# A nanobody against ribosomal protein uL29

The target was large ribosomal subunit protein uL29 from Candidatus Doudnabacteria.

Target sequence: MATEFYQSVELRTKTPEQLQRILSERQEKYRHLRFKVSSREVKNHRELRYMRREIARIQTTLNQKRAGAQPAADATK

Starting nanobody, numbered sequentially rather than by an antibody scheme: QVQLVESGGGLVQVGGSLRLSCVVSGSTSSINTRGWYRQAPGKRREMVADIDSKGYADYAGSVKGRFTISRDNAKKTSYLQMNNVKPEDTGVYYCRLTDFLIYWGQGTQVTVSS

Computed backbone of the complex, before any changes:
Amino acid sequence: MATEFYQSVELRTKTPEQLQRILSERQEKYRHLRFKVSSREVKNHRELRYMRREIARIQTTLNQKRAGAQPAADATK
Amino acid sequence: QVQLVESGGGLVQVGGSLRLSCVVSGSTSSINTRGWYRQAPGKRREMVADIDSKGYADYAGSVKGRFTISRDNAKKTSYLQMNNVKPEDTGVYYCRLTDFLIYWGQGTQVTVSS
């Protein structure tokens, strides 16, 4: 049974190292799909949009973990 | 249509070994990640292990050193070798495929008895 792309709830359970590896794999898969769509091998334009959103979600989660793991000296906690 | 079928679950004694298999049917791309998750009664489904298409494996801390994930791309199969099992390993084990979408199997019960 197919499910959705990576969602924030799962991504938040991952370490920054795991998130970086996931990000790299999804970016590589995105590049391959984009090439196939532009060469007209497939017509997966909606899927490209969804994957772009997934990649952004992964990057946002990674940035949030790095910000939380590195408390800023000027942060008003 | 992509389908995942787990096998190899069952009863195993504490300290014993069990090997789970997950076969994928249907079309998949060459860039994908195979994984195993588990869920004990009353708990969230948690990651156990995954292995990407380049062979890089990640493990939950609770199973590292005891469980090994592997994959056979020609057979479209992933494996979870469970060694030195503990009672806390009891649960339903689900295989997972991350291709373009995320796909799940139906689950196979693993019960560790003393």
């Amino acid at each position: 049974m197919a499910t959705e792309f990576y969602q924030s709830v799962e991504l938040r359970t991952k370490t920054p190292e795991q998130l970086q590896r996931i990000l790299s794999e999804r970016q590589e898969k995105y590049r391959h799909l984009r090439f196939k769509v532009s060469s007209r091998e497939v017509k997966n334009h909606r899927e490209l949009r969804y994957m772009r959103r997934e990649i952004a979600r992964i990057q946002t989660t990674l940035n949030q973990k790095r910000a939380g793991a590195q408390p800023a000296a000027d942060a008003t906690k | 249509q992509v389908q995942l079928v787990e096998s190899g679950g069952g009863l195993v004694q504490v300290g014993g070994s069990l090997r789970l298999s997950c076969v994928v049917s249907g079309s998949t791309s060459s860039i994908n990640t195979r994984g195993w998750y588990r869920q004990a009664p009353g708990k969230r489904r948690e990651m156990v292990a995954d292995i990407d298409s380049k062979g890089y494996a990640d493990y939950a801390g609770s199973v590292k050193g005891r469980f090994t994930i592997s994959r056979d791309n020609a057979k479209k199969t992933s494996y979870l070798q469970m060694n030195n099992v503990k009672p806390e390993d009891t649960g339903v084990y689900y295989c997972r495929l991350t291709d373009f979408l995320i796909y799940w199997g139906q689950g196979t019960q693993v019960t560790v008895s003393s």

All structures and binding effects described here were predicted by computation, and none was measured in a laboratory.

## CDR3 and the target's charged helical surface

The first candidate carried Arg96→Ser, at a CDR3 residue that formed a salt bridge with the target's Glu10. Against the parent sequence, the best design so far, the predicted binding outcome was a loss. The candidate could not be placed reliably, probably because serine lacked the charge and reach for that bridge.

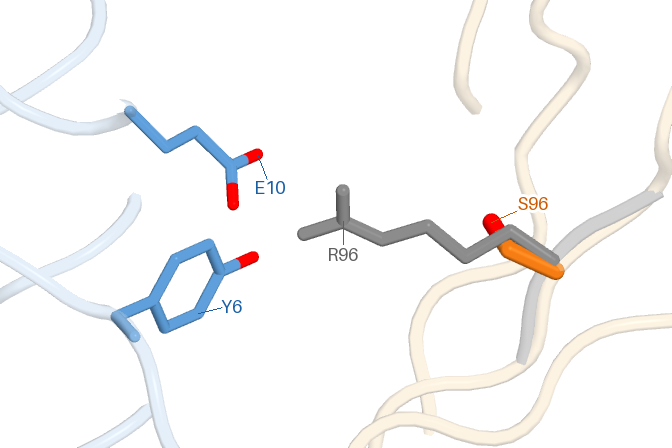
Arg96→Ser, overlaid on the parent's pose near Tyr6 and Glu10, with the old side chain gray, the new one orange and target residues blue. Dashes in these pictures mark polar contacts in a single prediction; the text counts only contacts that most of the models share.

Asp99→Ser changed a CDR3 residue with a salt bridge to the target's Lys29 and a backbone hydrogen bond to its Arg26. The nanobody was predicted to bind far worse. No dependable pose emerged, suggesting that the negative charge helped anchor the loop.

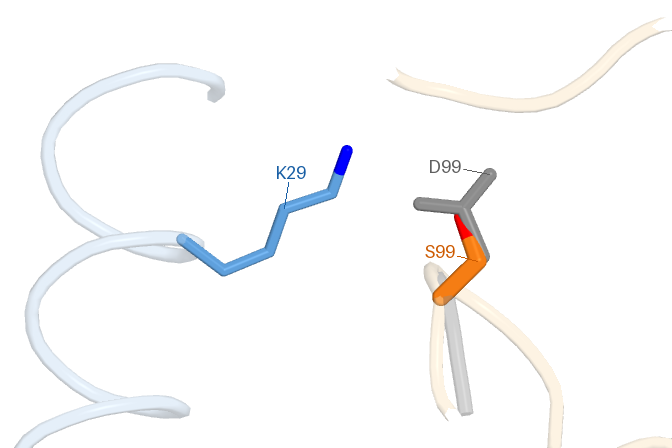
Asp99→Ser beside the target's Lys29.

Tyr103→Ala removed a CDR3 ring that only grazed the target's Met1, Ala2 and Thr3. The expected effect on affinity was strongly detrimental, and the binding position became uncertain. Such faint contacts did not explain the result; the ring may have supported the loop itself.

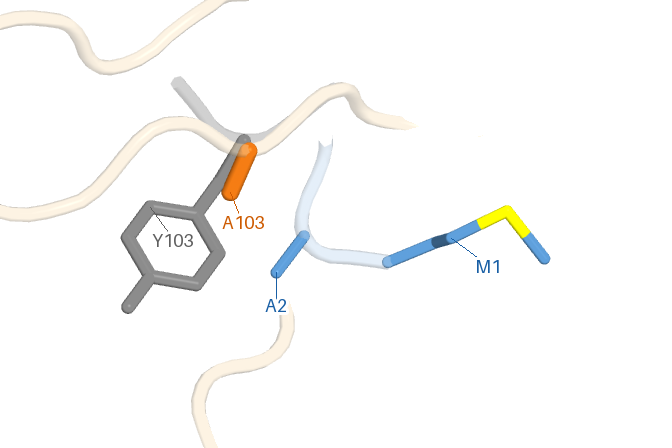
Tyr103→Ala, overlaid on the parent's pose near the target's Met1 and Ala2.

Thr98→Asn altered a CDR3 residue resting against the target's Tyr6. The computed outcome was a large loss, with no trustworthy pose. Threonine's compact, branched shape probably suited the aromatic ring better than a polar amide did.

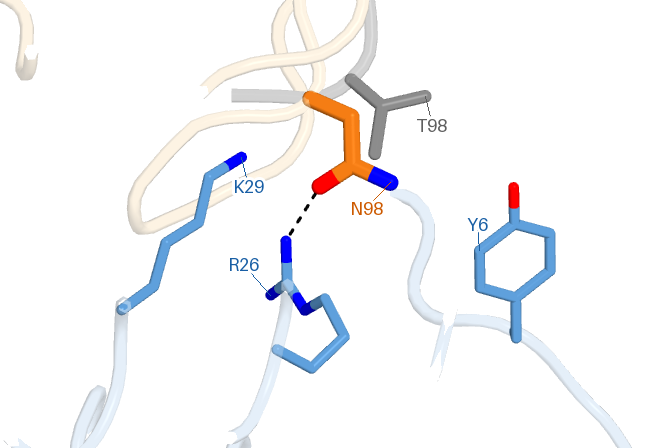
Thr98→Asn with the target's Tyr6, Arg26 and Lys29.

Asp99→Gly + Phe100→Tyr changed both the partner of the target's Lys29 and the adjacent ring, which lay against the target's Phe5, Leu33, Glu47 and Met51. The pair was predicted to weaken binding. The pose was unresolved, and either the missing charge or a hydroxyl in largely nonpolar surroundings could have been responsible.

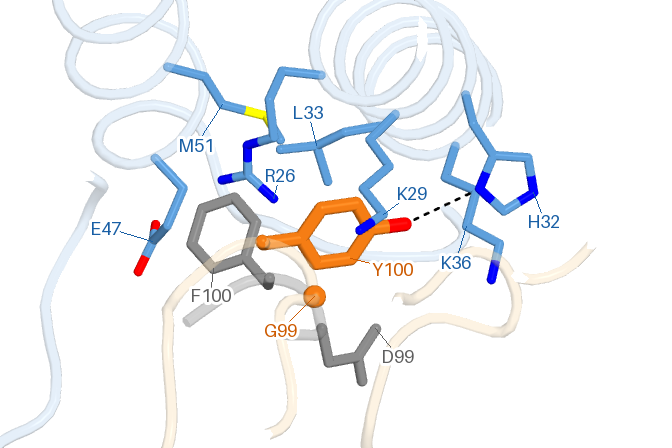
Asp99→Gly + Phe100→Tyr near the target's Arg26, Lys29, Leu33, Glu47 and Met51.

Thr98→Pro returned to the residue against the target's Tyr6. Its modelled effect on affinity was severely detrimental, and no arrangement was credible. Proline restricts the backbone, and like asparagine it may have failed to reproduce threonine's fit.

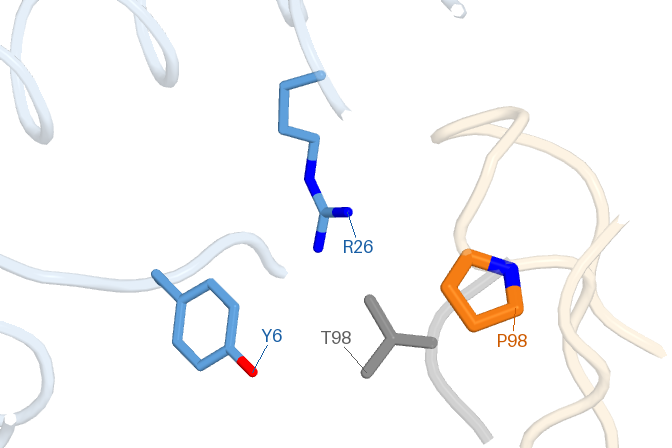
Thr98→Pro with the target's Tyr6 and Arg26.

## CDR1 and the helix around Lys29

Ile31→Phe + Asp99→Ile combined a change in CDR1, where isoleucine nestled against the target's Glu28, Lys29 and His32, with another replacement of the aspartate paired to that lysine. The predicted outcome was a heavy loss, without a settled pose. Losing the charge may have sufficed, given Asp99→Ser, so the phenylalanine could not be judged.

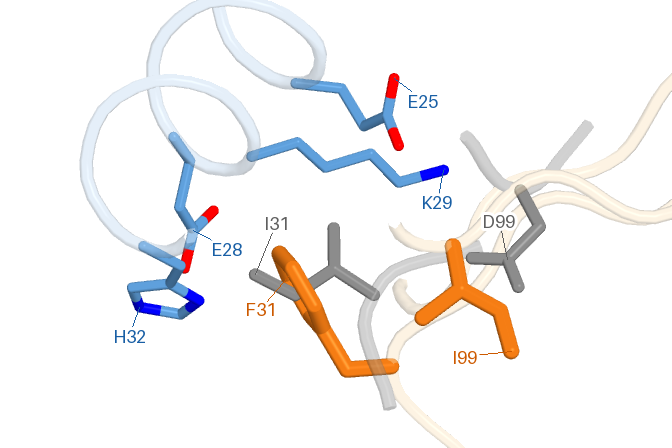
Ile31→Phe + Asp99→Ile near the target's Glu25, Glu28, Lys29 and His32.

Ser29→Asp + Thr33→Ala changed CDR1 residues that hydrogen-bonded to the target's Lys29 and Glu25, respectively. The nanobody was predicted to bind better, and this candidate became the parent sequence. Asp29 formed a salt bridge with the lysine, while Ala33 hardly reached the glutamate. The target's Glu25 instead hydrogen-bonded with the binder's Ser53 and lay near the like charge of the binder's Asp52. The added charge pairing plausibly helped, but neither edit was tested alone.

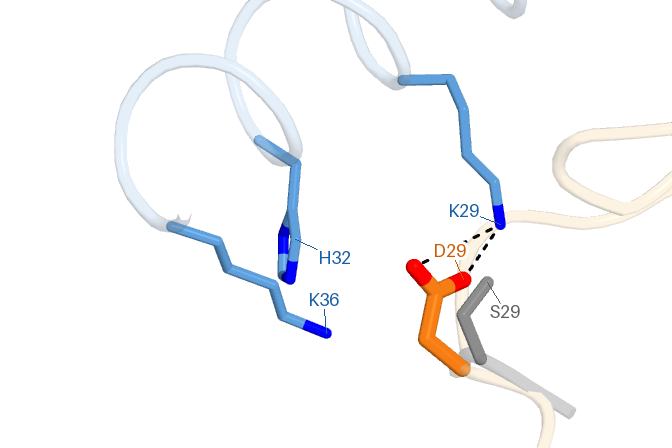
Ser29→Asp with the target's Lys29, His32 and Lys36.

## CDR3 and the nonpolar patch around Phe5

Leu101→Phe enlarged a CDR3 residue touching the target's Phe5. Essentially no effect on affinity was expected, and the parent sequence stayed. The ring also reached the target's Glu47, and the binder's Asp58 gained a hydrogen bond to the target's Gln18, but these additions brought no evident advantage.

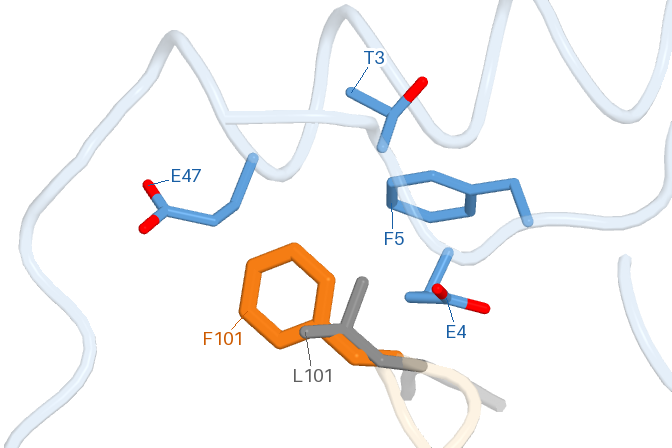
Leu101→Phe with the target's Thr3, Glu4, Phe5 and Glu47.

Phe100→Leu replaced the ring lying among the target's Phe5, Leu33, Glu47 and Met51. The computed binding outcome was a gain, and the edit was carried forward. Leucine kept the backbone hydrogen bond to the target's Arg26 and the contacts with its Leu33 and Glu47. Reduced contact did not explain a gain, though a smaller nonpolar group may have fitted more comfortably.

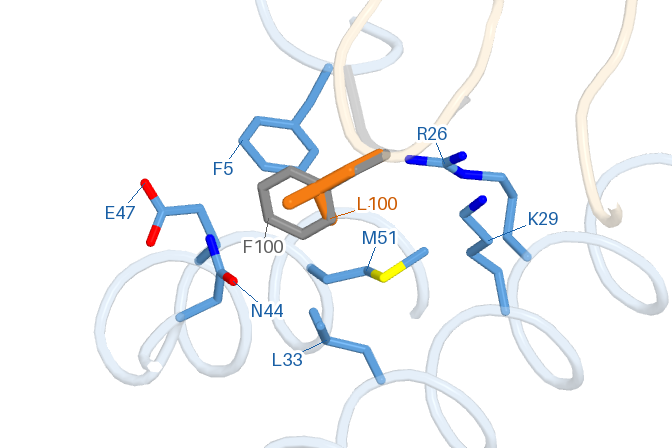
Phe100→Leu among the target's Phe5, Arg26, Leu33, Glu47 and Met51.

Ile102→Val shortened a CDR3 residue that leaned on the target's Glu4, Phe5 and Tyr6 and paired with the backbone of Glu4. The nanobody was predicted to bind worse. Valine made backbone hydrogen bonds with the target's Thr3 and Glu4 but lost the packing, which apparently needed isoleucine's extra carbon.

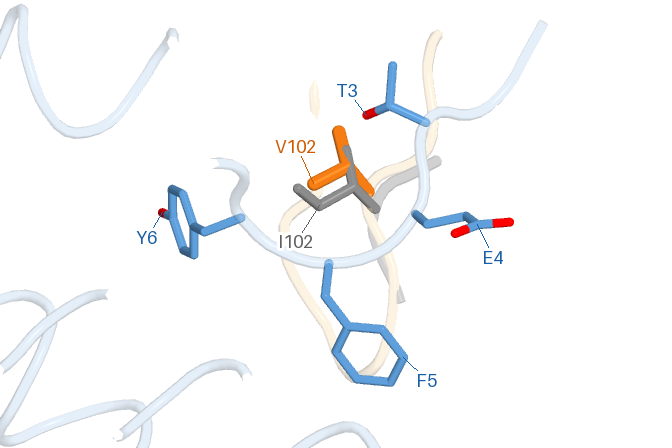
Ile102→Val along the target's Thr3, Glu4, Phe5 and Tyr6.

Leu100→Gly removed the side chain against the target's Leu33 and Glu47. The expected effect on affinity was strongly detrimental, with no reliable placement. Although leucine had outperformed phenylalanine, the site seemed to require some nonpolar bulk, and glycine may also have loosened the loop.

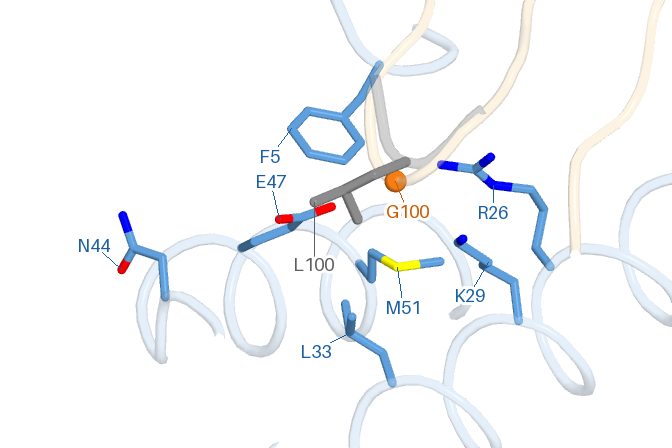
Leu100→Gly among the target's Phe5, Leu33, Glu47 and Met51.

## Charge pairs in CDR3 and CDR2

Asp99→Gln put a neutral amide in place of the acid paired with the target's Lys29. The predicted outcome was a loss. The backbone bond to the target's Arg26 survived, but the salt bridge vanished, and the binder's Leu100 traded the target's Leu33 for Met51. As with serine, polarity seemed a poor substitute for charge.

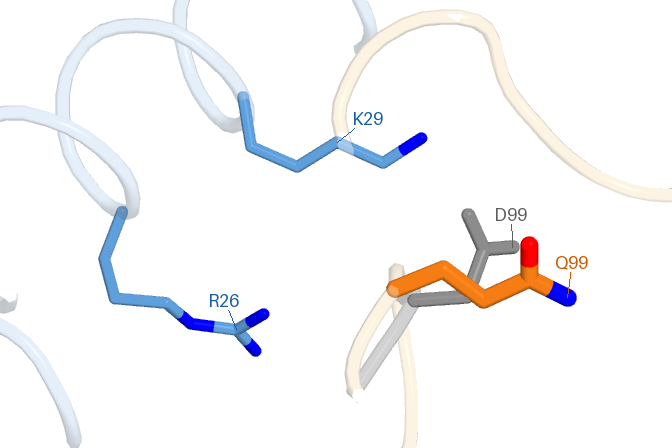
Asp99→Gln with the target's Arg26 and Lys29.

Asp52→His replaced the CDR2 acid close to the target's similarly charged Glu25. The nanobody was modelled as binding worse. Histidine only brushed the target's Arg21 and Glu25, while the binder gained contacts elsewhere, including a hydrogen bond from its Tyr37 to the target's Lys14. Neither these nor the relief of apparent repulsion explained the decline.

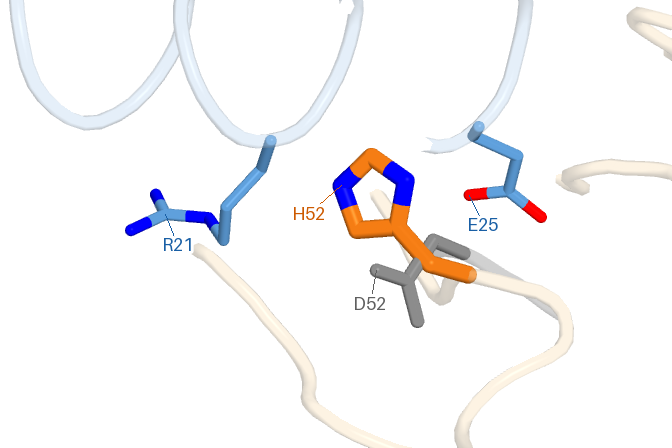
Asp52→His near the target's Arg21 and Glu25.

Lys54→Ala removed a CDR2 side chain that, in this parent sequence, formed a salt bridge with the target's Glu28. The computed effect on affinity was detrimental. Alanine made no lasting contact, and new packing of the binder's Leu101 and Tyr103 against the target's Thr3 apparently could not compensate.

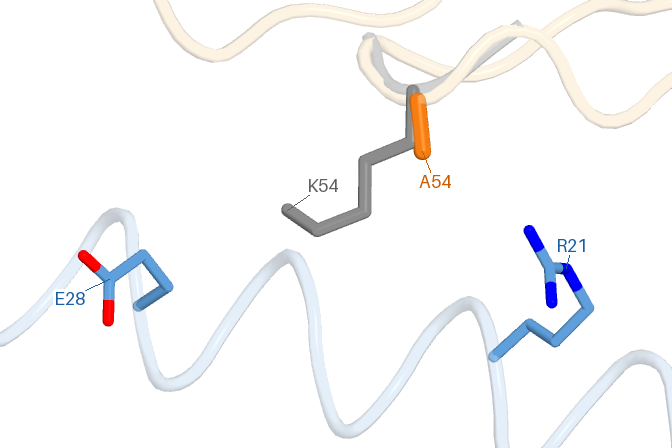
Lys54→Ala near the target's Arg21 and Glu28.

Ile31→Tyr + Asp58→Asn changed the CDR1 residue against the target's Glu28, Lys29 and His32, and a CDR2 acid that touched its Gln18 and paired with its Arg21. The predicted outcome was a loss. Tyrosine preserved isoleucine's contacts, whereas asparagine kept only the one with the target's Gln18, and the binder's Leu100 again exchanged the target's Leu33 for Met51. The broken salt bridge was a plausible cause, though the edits were not separated.

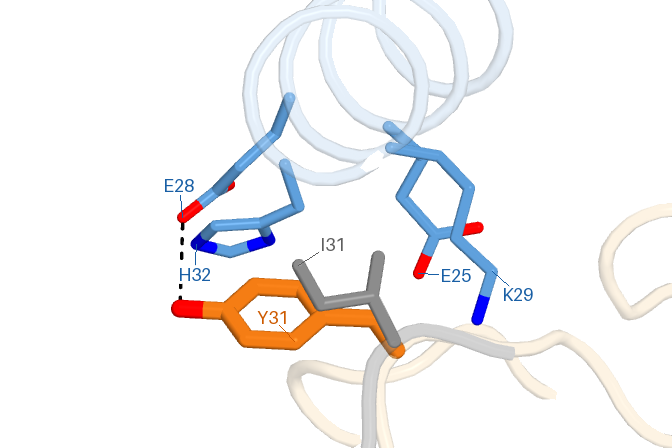
Ile31→Tyr with the target's Glu25, Glu28, Lys29 and His32.

## CDR3 and the target's N-terminal loop

Ile102→Ala cut back the side chain lying along the target's Glu4, Phe5 and Tyr6. The nanobody was predicted to bind far worse, and its position became indeterminate. The decline from isoleucine through valine to alanine suggested that nonpolar volume mattered here.

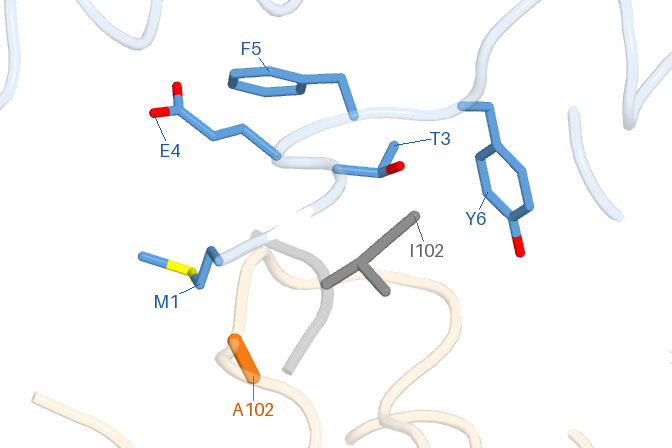
Ile102→Ala, overlaid on the parent's pose near the target's Glu4, Phe5 and Tyr6.

Asn32→Lys + Leu101→Gly changed a CDR1 residue at the fringe of the target's Glu25 and a CDR3 residue now resting on its Glu4 and Phe5. The expected effect on affinity was sharply detrimental, with no convincing pose. Lost leucine packing was a likely contributor, but the lysine's share was unknown.

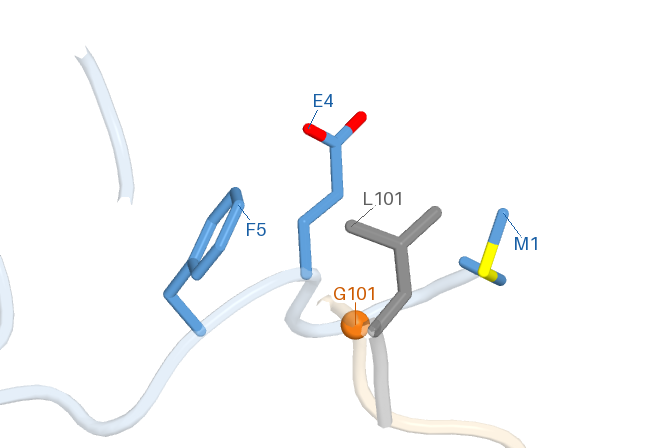
Leu101→Gly, overlaid on the parent's pose near the target's Met1, Glu4 and Phe5.

Leu101→Phe was tried again at the residue touching the target's Glu4 and Phe5, now beside the binder's Leu100. The predicted outcome was a gain, and the edit was kept. The ring met the target's Thr3, Phe5 and Glu47. The binder's Leu100 also reached the target's Met51, and framework Trp104 hydrogen-bonded to the target's Glu4. Only position 100 distinguished this from the earlier attempt, so the smaller neighbor may have let the ring settle more favorably.

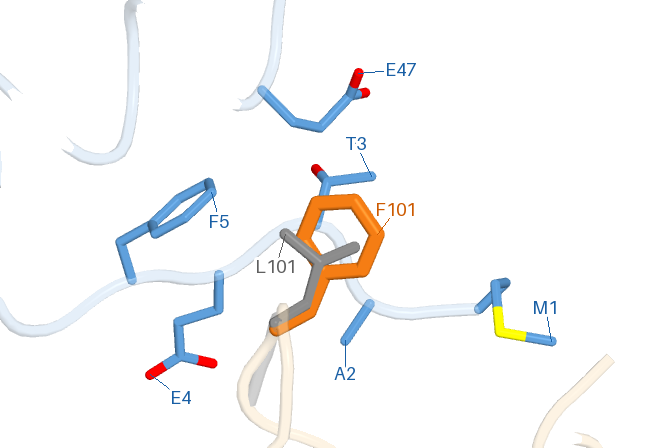
Leu101→Phe with the target's Thr3, Glu4, Phe5 and Glu47.

## The interface as a whole

The best design carried Ser29→Asp + Thr33→Ala + Phe100→Leu + Leu101→Phe. It was predicted to bind far better than the starting nanobody, with moderate confidence in the modelled interface.

Final sequence: QVQLVESGGGLVQVGGSLRLSCVVSGSTDSINARGWYRQAPGKRREMVADIDSKGYADYAGSVKGRFTISRDNAKKTSYLQMNNVKPEDTGVYYCRLTDLFIYWGQGTQVTVSS

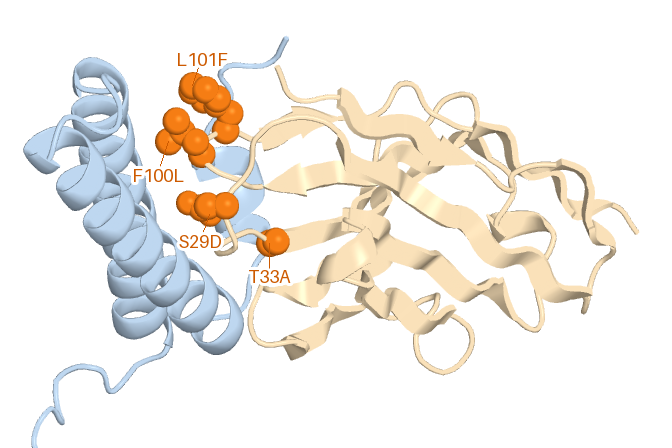
The final complex, with the target pale blue, the binder pale orange and side chains differing from the start as orange spheres.

The predictions favored a fitted, largely nonpolar CDR3 surrounded by complementary charges. In the binder, Thr98 suited the target's Tyr6, Leu100 its Leu33 and Met51, and Phe101 and Ile102 its N-terminal loop around Phe5. Position 101 benefited from a ring when its neighbor at 100 was leucine, and Tyr103 mattered despite limited contact.

Among the charges, the clearest preferences were for the binder's Arg96 opposite the target's Glu10 and an acid at 99 opposite its Lys29. The binder's Lys54 was also favored, although its salt bridge was not seen in the final model. Support for the binder's Asp29 with Ala33, and for keeping Ile31 and Asp58, came only from paired edits.

The predictions argued against neutralizing those charge pairs, shrinking binder positions 102 or 103, putting glycine at 100, or placing asparagine or proline at 98. They also favored Asp52 over histidine, despite the like charge nearby on the target.